Biochemist: Let's work through a nanobody modelled against a bacterial acylphosphatase, a small enzyme that cleaves acyl phosphates. Both chains are numbered sequentially from their first residue.
The target, acylphosphatase: MQKKAINCIVSGRVQGVGFRMSTSQQCKLLGLKGWVRNLDNGNVEVYVCGDQNLLIQIHKWLLHGPSLAKVINVECVNTDYQEYEDFSIR
The starting nanobody: EVQLVESGGGLVQPGGSLRLSCAASGGDANLNNAGWFRQAPGKEREFVAAINTRRGLTAYADSVKGRFTISADNSKNTAYLQMNSLKPEDTAVYYCAKKRKGEFADWGQGTLVTVSS
Where does the nanobody sit?

Structural biologist: Mostly on two target helices. One offers Q25, K28, L29 and L30, the other N53, L54 and Q57. Around them lie M1, K3 and the loop residue K33. So the surface is a greasy patch with lysines at its edge. On the binder, F47 and F104 cover the leucines, A50 and A59 sit against L29, and E103 forms a salt bridge with K3. Nothing here comes from the bench: a model predicted the structures, and its own rating of each interface decided whether a mutation helped or hurt. Whether any of these designs really binds is unknown.

Biochemist: The first round is L57T. L57 is in CDR2, and its side chain rests against the target's Q25. What does threonine do there?

Structural biologist: It is predicted to bind much more weakly, so the starting design remains the incumbent. The model can't place T57 with any confidence, so there are no new contacts to read. Threonine is smaller and more polar than leucine, and the likely loss is greasy bulk.

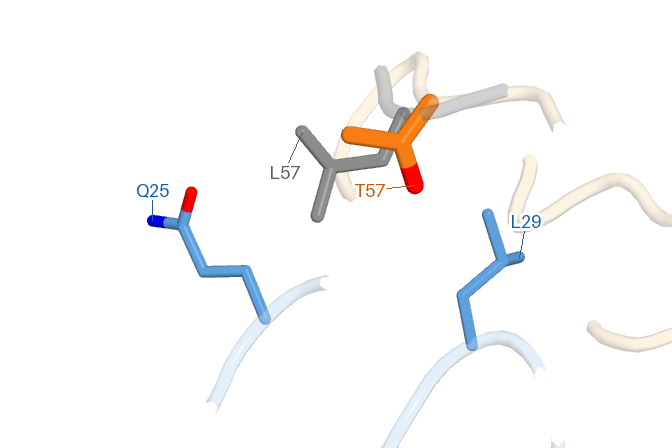
L57T in close-up, with the old side chain in gray, the new one in orange and the target's Q25 and L29 in blue. Only one of the repeated predictions is pictured each time, with dashes for its possible hydrogen bonds; the text counts only contacts that most of the models share.

Biochemist: Next is N52D, also in CDR2. N52 only grazes the target's L29. Does a negative charge matter at a residue that touches so little?

Structural biologist: The mutation is predicted to be helpful, and D52 joins the incumbent. Its own contact is still just a light touch on L29. Nearby, the backbone hydrogen bond to the target's N53 passes from R45 to F47, and R55 comes close to K28, two like charges that should repel. Those contacts don't explain the gain. An acid facing a lysine-rich surface may simply be better suited by charge, even without a direct partner.

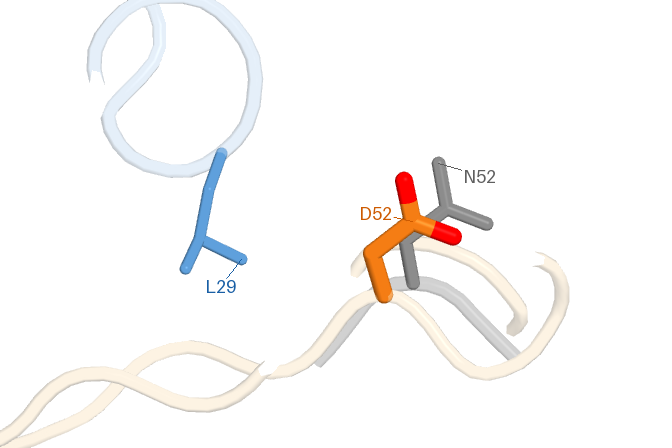
N52D in close-up, with the target's L29.

Biochemist: Back to position 57 with L57V. Leucine still lies on Q25, and valine is greasy too, only shorter. Is greasiness enough?

Structural biologist: No, the calculation strongly disfavors it, and the incumbent stands. V57 now leans on L29 instead of Q25. Farther away, K101 loses its backbone hydrogen bond to K33, E103 loses its salt bridge with K33, and the bond to N53 returns from F47 to R45. Valine is probably too short to fill leucine's place.

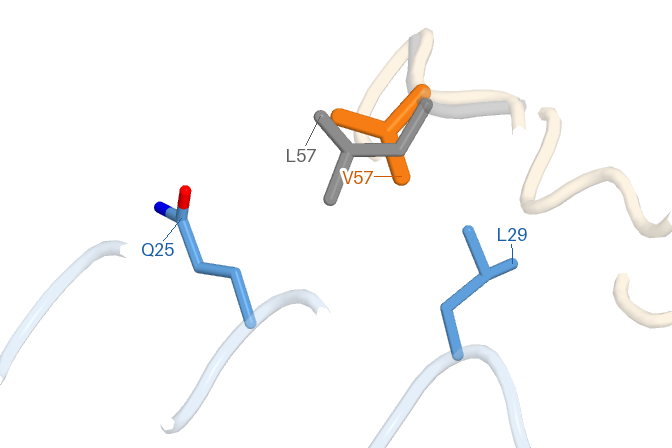
L57V in close-up, with the target's Q25 and L29.

Biochemist: And L57H? Histidine has more reach than valine, but it is polar. The leucine it replaces still sits on Q25.

Structural biologist: It is predicted to bind far more weakly, so L57 stays. H57 keeps the contact with Q25, so touching that residue isn't sufficient. The backbone bond to N53 again moves from F47 to R45, and R55 is no longer close to K28. A polar ring seems a poor substitute for a greasy side chain here.

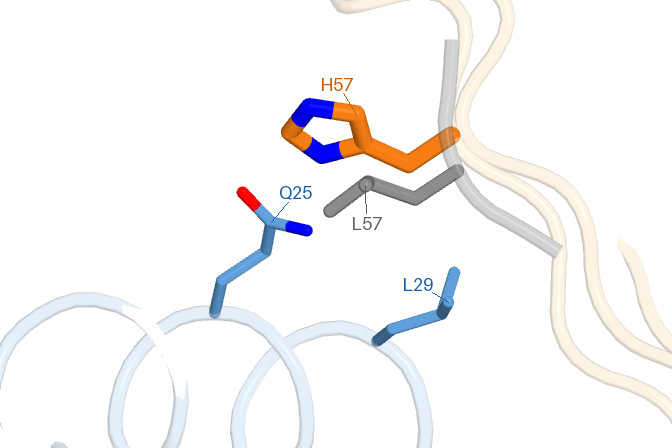
L57H in close-up, with the target's Q25 and L29.

Biochemist: The next round moves to CDR3 with K101R. K101 makes a hydrogen bond to the target's K33 through its backbone. What happens when the side chain changes?

Structural biologist: Almost nothing: the mutation is predicted to be harmless, and the incumbent is kept. R101 makes the same backbone bond to K33. Since the side chain isn't the part making that bond, and both residues carry a positive charge, a neutral result is reasonable.

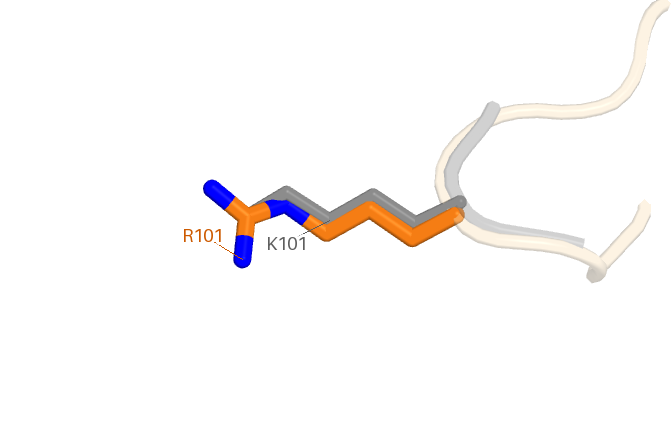
K101R in close-up, with no target residue close enough to be drawn.

Biochemist: T58S trims a single methyl group in CDR2. T58 lightly brushes the target's Q26 and L29. Does the methyl count?

Structural biologist: The calculation sees no real difference, so T58 is retained. S58 still brushes L29 but no longer reaches Q26. A small change at a residue with so little contact probably has little to disturb.

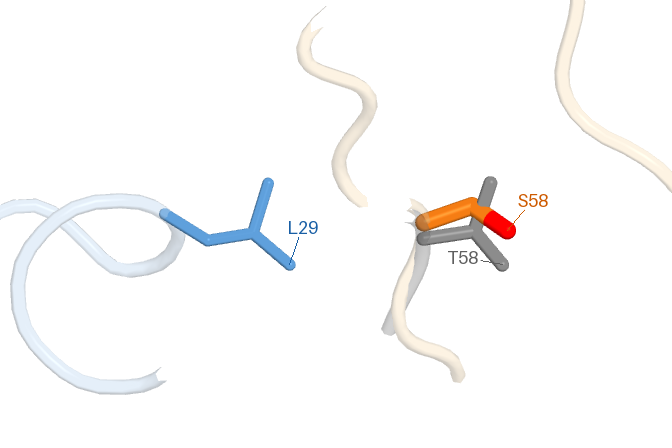
T58S in close-up, with the target's L29.

Biochemist: Now F104E, in CDR3. The phenylalanine lies against the target's L30. What would a glutamate do in its place?

Structural biologist: It is predicted to be very harmful, and F104 stays in the incumbent. The model offers no trustworthy position for E104. The likely reason is polarity: a charged side chain is a bad match for a leucine that had an aromatic ring covering it.

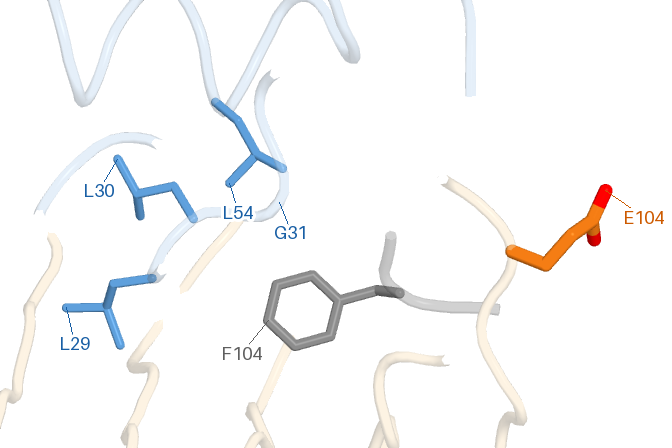
F104E in close-up, the variant laid onto the earlier design's pose, with the target's L29, L30, G31 and L54.

Biochemist: I51L swaps one greasy CDR2 residue for another of the same size. I51 has only slight contact with L29. Any effect?

Structural biologist: None worth acting on. It is predicted to bind about as well as the incumbent, which doesn't change. L51 has the same slight contact with L29, as one might expect from two side chains so alike.

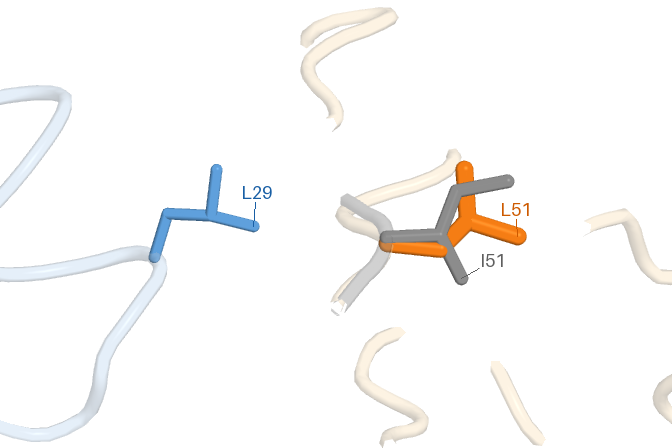
I51L in close-up, with the target's L29.

Biochemist: Position 57 comes up again with L57R: a long, positively charged side chain where leucine rests on Q25. Could reach make up for lost greasiness?

Structural biologist: Not according to the model, which predicts much weaker binding. The incumbent keeps L57. R57 has no reliably predicted position. Arginine is longer than leucine but charged, so length alone doesn't seem to meet the need.

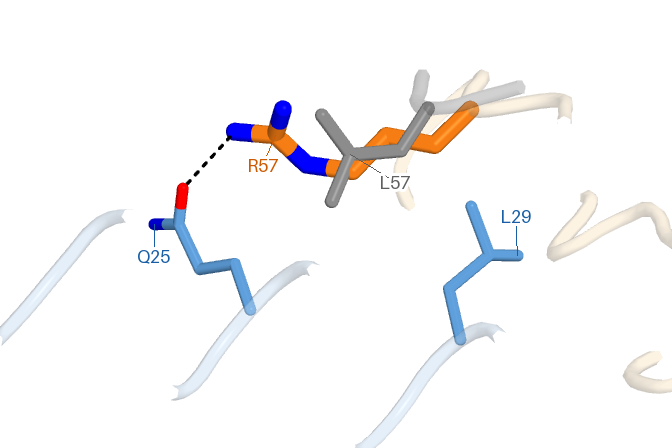
L57R in close-up, with the target's Q25 and L29.

Biochemist: D52Y tests the aspartate that the incumbent now carries. D52 just grazes L29. Might a large aromatic ring find more to hold?

Structural biologist: The calculation disfavors it heavily, and D52 remains. Y52 still makes only a glancing contact with L29, so the added size buys nothing visible. R55 also moves away from K28, which should ease repulsion and so can't account for the loss. Losing the negative charge is a plausible cause, perhaps with the ring's bulk adding to it.

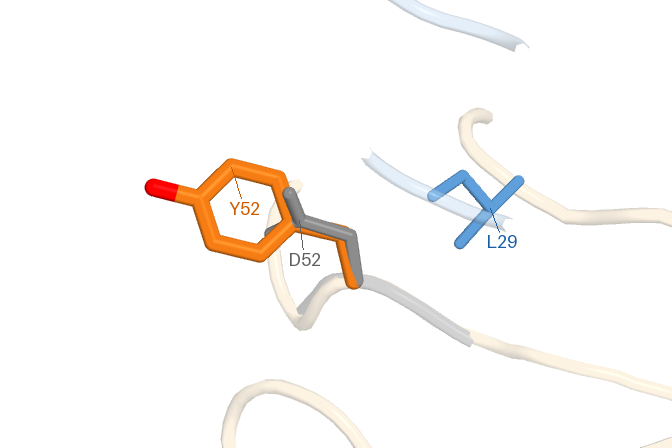
D52Y in close-up, with the target's L29.

Biochemist: Then D52A, which takes away the charge without adding bulk. The residue being replaced is the same D52, lightly touching L29.

Structural biologist: It is predicted to bind more weakly, though the drop is smaller than tyrosine's. The incumbent holds. A52 touches L29 just as lightly, R45 gains a backbone hydrogen bond to N53, and R55 is no longer near K28. The contacts alone wouldn't predict a loss, but a missing negative charge would fit.

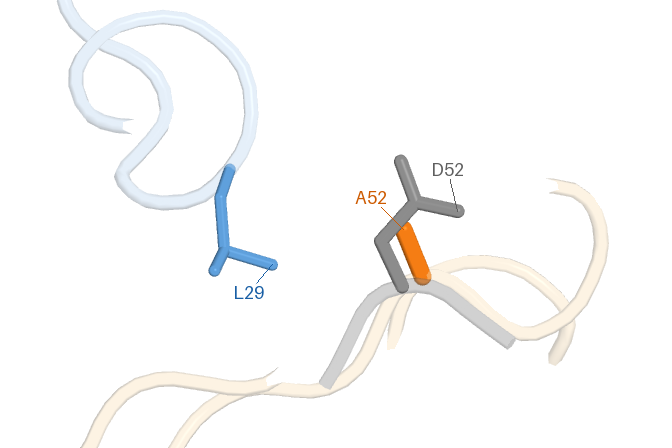
D52A in close-up, with the target's L29.

Biochemist: G102D puts an acid into CDR3, where G102 lies lightly against the target's G31 and K33. With a lysine so near, does the new charge pay off?

Structural biologist: No, the mutation is predicted to be harmful, and G102 stays. D102 has the same light contacts, while K101 loses its backbone bond to K33 and E103 its salt bridge with K33. The bond to N53 also shifts from F47 to R45. Glycine is small and flexible, so a side chain here may disturb the loop around it.

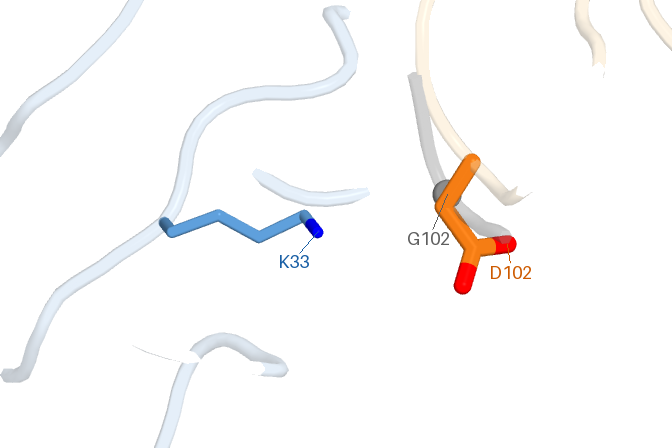
G102D in close-up, with the target's K33.

Biochemist: A59F replaces a tiny CDR2 residue with a big aromatic one. A59 sits against L29. Is there room?

Structural biologist: Apparently so. The variant is predicted to bind more tightly, and F59 enters the incumbent. The ring reaches Q26, L29, L30, Q57 and W61, spanning both helices. Y60 loses its backbone hydrogen bond to Q57, and R55 is no longer close to K28. The broad greasy contact probably outweighs the lost bond.

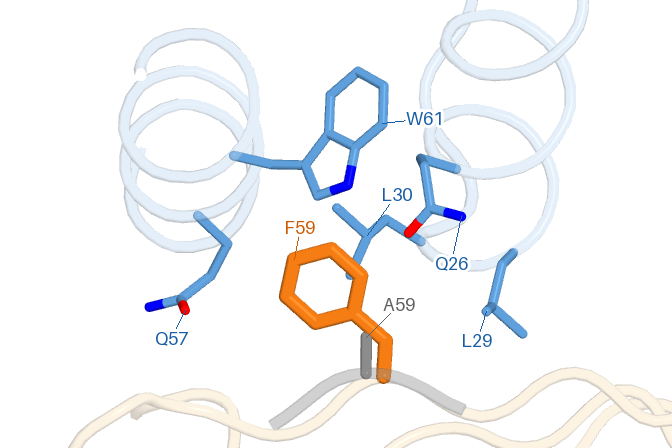
A59F in close-up, with the target's Q26, L29, L30, Q57 and W61.

Biochemist: In CDR3, K99Q removes a positive charge. The K99 side chain hydrogen-bonds to the backbone of K28 and L29. Can glutamine do that job?

Structural biologist: It can, and the mutation is favored by the calculation, so Q99 is carried forward. Q99 keeps the hydrogen bonds to the backbone of both residues. R55 comes close to K28 again, which shouldn't help. The likely benefit is keeping the bonds without placing a second positive charge beside K28.

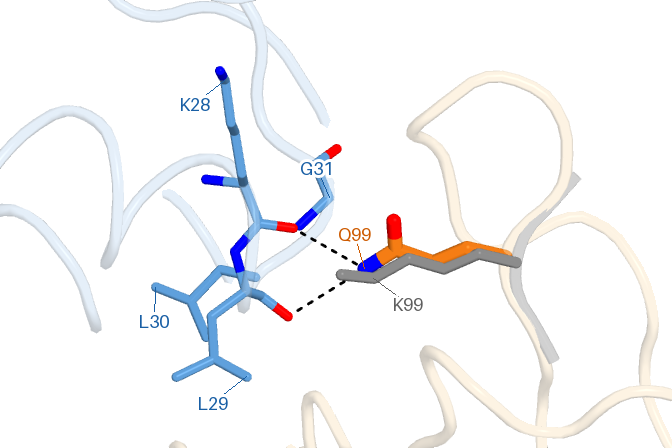
K99Q in close-up, with the target's K28, L29, L30 and G31.

Biochemist: F59I asks whether the new ring must be a ring. F59 now covers Q26, L29, L30, Q57 and W61, and isoleucine is greasy but smaller.

Structural biologist: It is predicted to bind more weakly, so F59 stays. I59 reaches only L29 and L30, and the backbone bond to N53 goes from F47 back to R45. The smaller side chain likely covers too little of the surface.

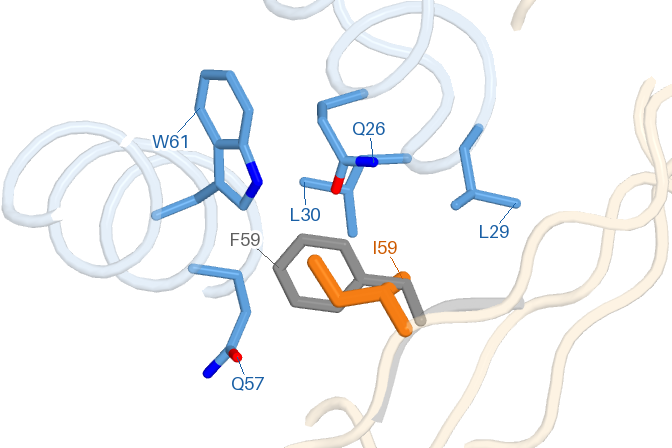
F59I in close-up, with the target's Q26, L29, L30, Q57 and W61.

Biochemist: I51L returns, this time with F59 and Q99 in place. I51 still has only a faint contact with L29. Does the new setting change the answer?

Structural biologist: It doesn't. The swap is again predicted to be neutral, and the incumbent is unchanged. L51 touches L29 as faintly as before, consistent with a position that has little say in the interface.

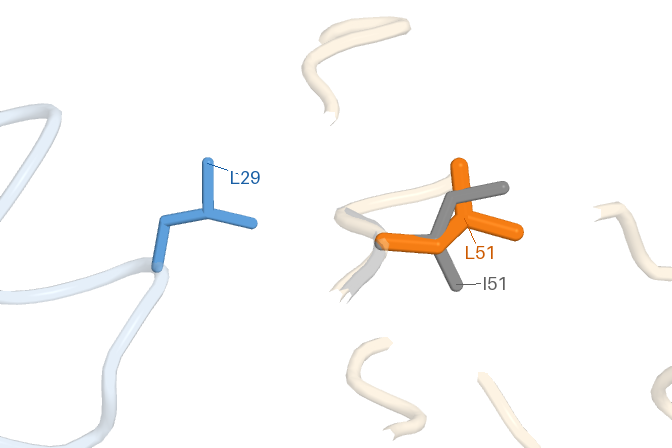
I51L in close-up, with the target's L29.

Biochemist: A50L enlarges another small CDR2 residue resting on L29. What does the extra greasy bulk do at this spot?

Structural biologist: It is predicted to be very harmful, and A50 is kept. L50 does gain contact, touching both L29 and L30. But F47 loses its packing against L30 and its backbone bond to N53, which R45 picks up. R55 also leaves K28. The larger side chain probably crowds F47 out of its place.

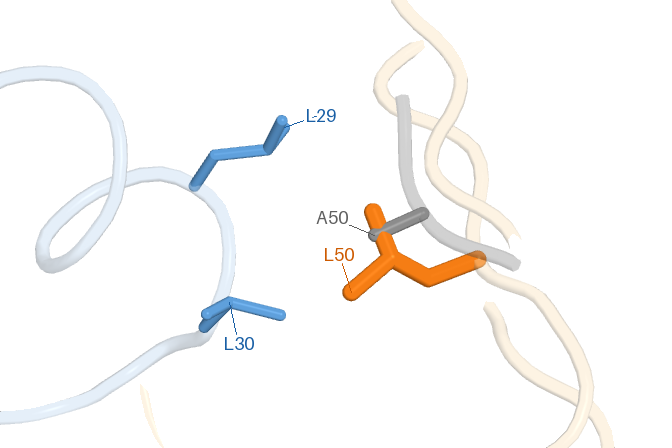
A50L in close-up, with the target's L29 and L30.

Biochemist: D52Y is also tried again, now beside F59 and Q99. D52 still only grazes L29.

Structural biologist: The calculation again disfavors it strongly, and D52 survives. This time Y52 can't be placed with confidence, so contacts offer no explanation. Loss of the negative charge remains a reasonable guess, with bulk a possible second factor.

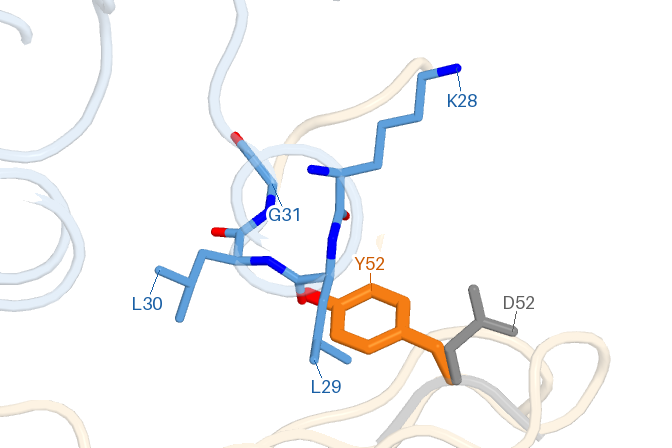
D52Y in close-up, the variant laid onto the earlier design's pose, with the target's K28, L29, L30 and G31.

Biochemist: Which design stands at the end?

Structural biologist: The one carrying N52D, A59F and K99Q, predicted to bind far more tightly than the start.
The final nanobody: EVQLVESGGGLVQPGGSLRLSCAASGGDANLNNAGWFRQAPGKEREFVAAIDTRRGLTFYADSVKGRFTISADNSKNTAYLQMNSLKPEDTAVYYCAKQRKGEFADWGQGTLVTVSS

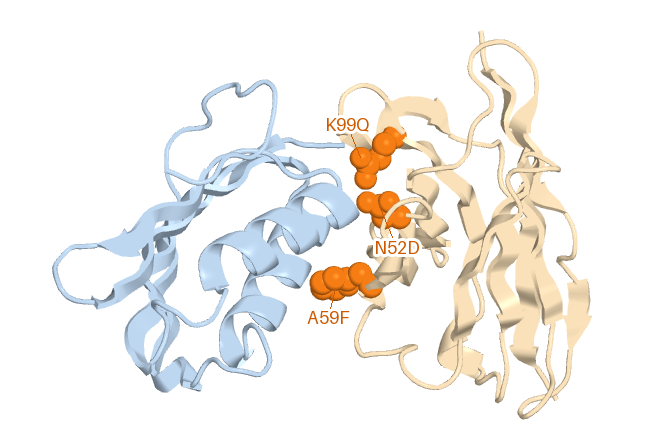
The whole final complex, with the target in pale blue, the binder in pale orange and the side chains that differ from the start as orange spheres.

Biochemist: So what does this target want from a binder?

Structural biologist: The predictions favor a greasy surface over the two helices, fitted closely. Position 59 wants a large aromatic: phenylalanine beats both alanine and isoleucine. Position 57 wants leucine, since threonine, valine, histidine and arginine all cost a great deal. Position 104 favors phenylalanine over glutamate, the only alternative tried. Position 50 should stay small, because leucine there appears to displace F47. More greasy contact helps only where there is room.

Biochemist: And the charges?

Structural biologist: The target's lysines seem to favor acids and disfavor extra positive charge, but placement matters. Aspartate suits position 52 better than asparagine, alanine or tyrosine, though its contacts don't show why. At 99, a neutral side chain that still hydrogen-bonds to the backbone of K28 and L29 is preferred to lysine. E103 bridges K3 and K33 in the final model, but no mutation tested it directly. An acid at 102 is disfavored, so glycine is the safer choice. Positions 51, 58 and 101 tolerate the close substitutions tried, which says nothing about bolder ones.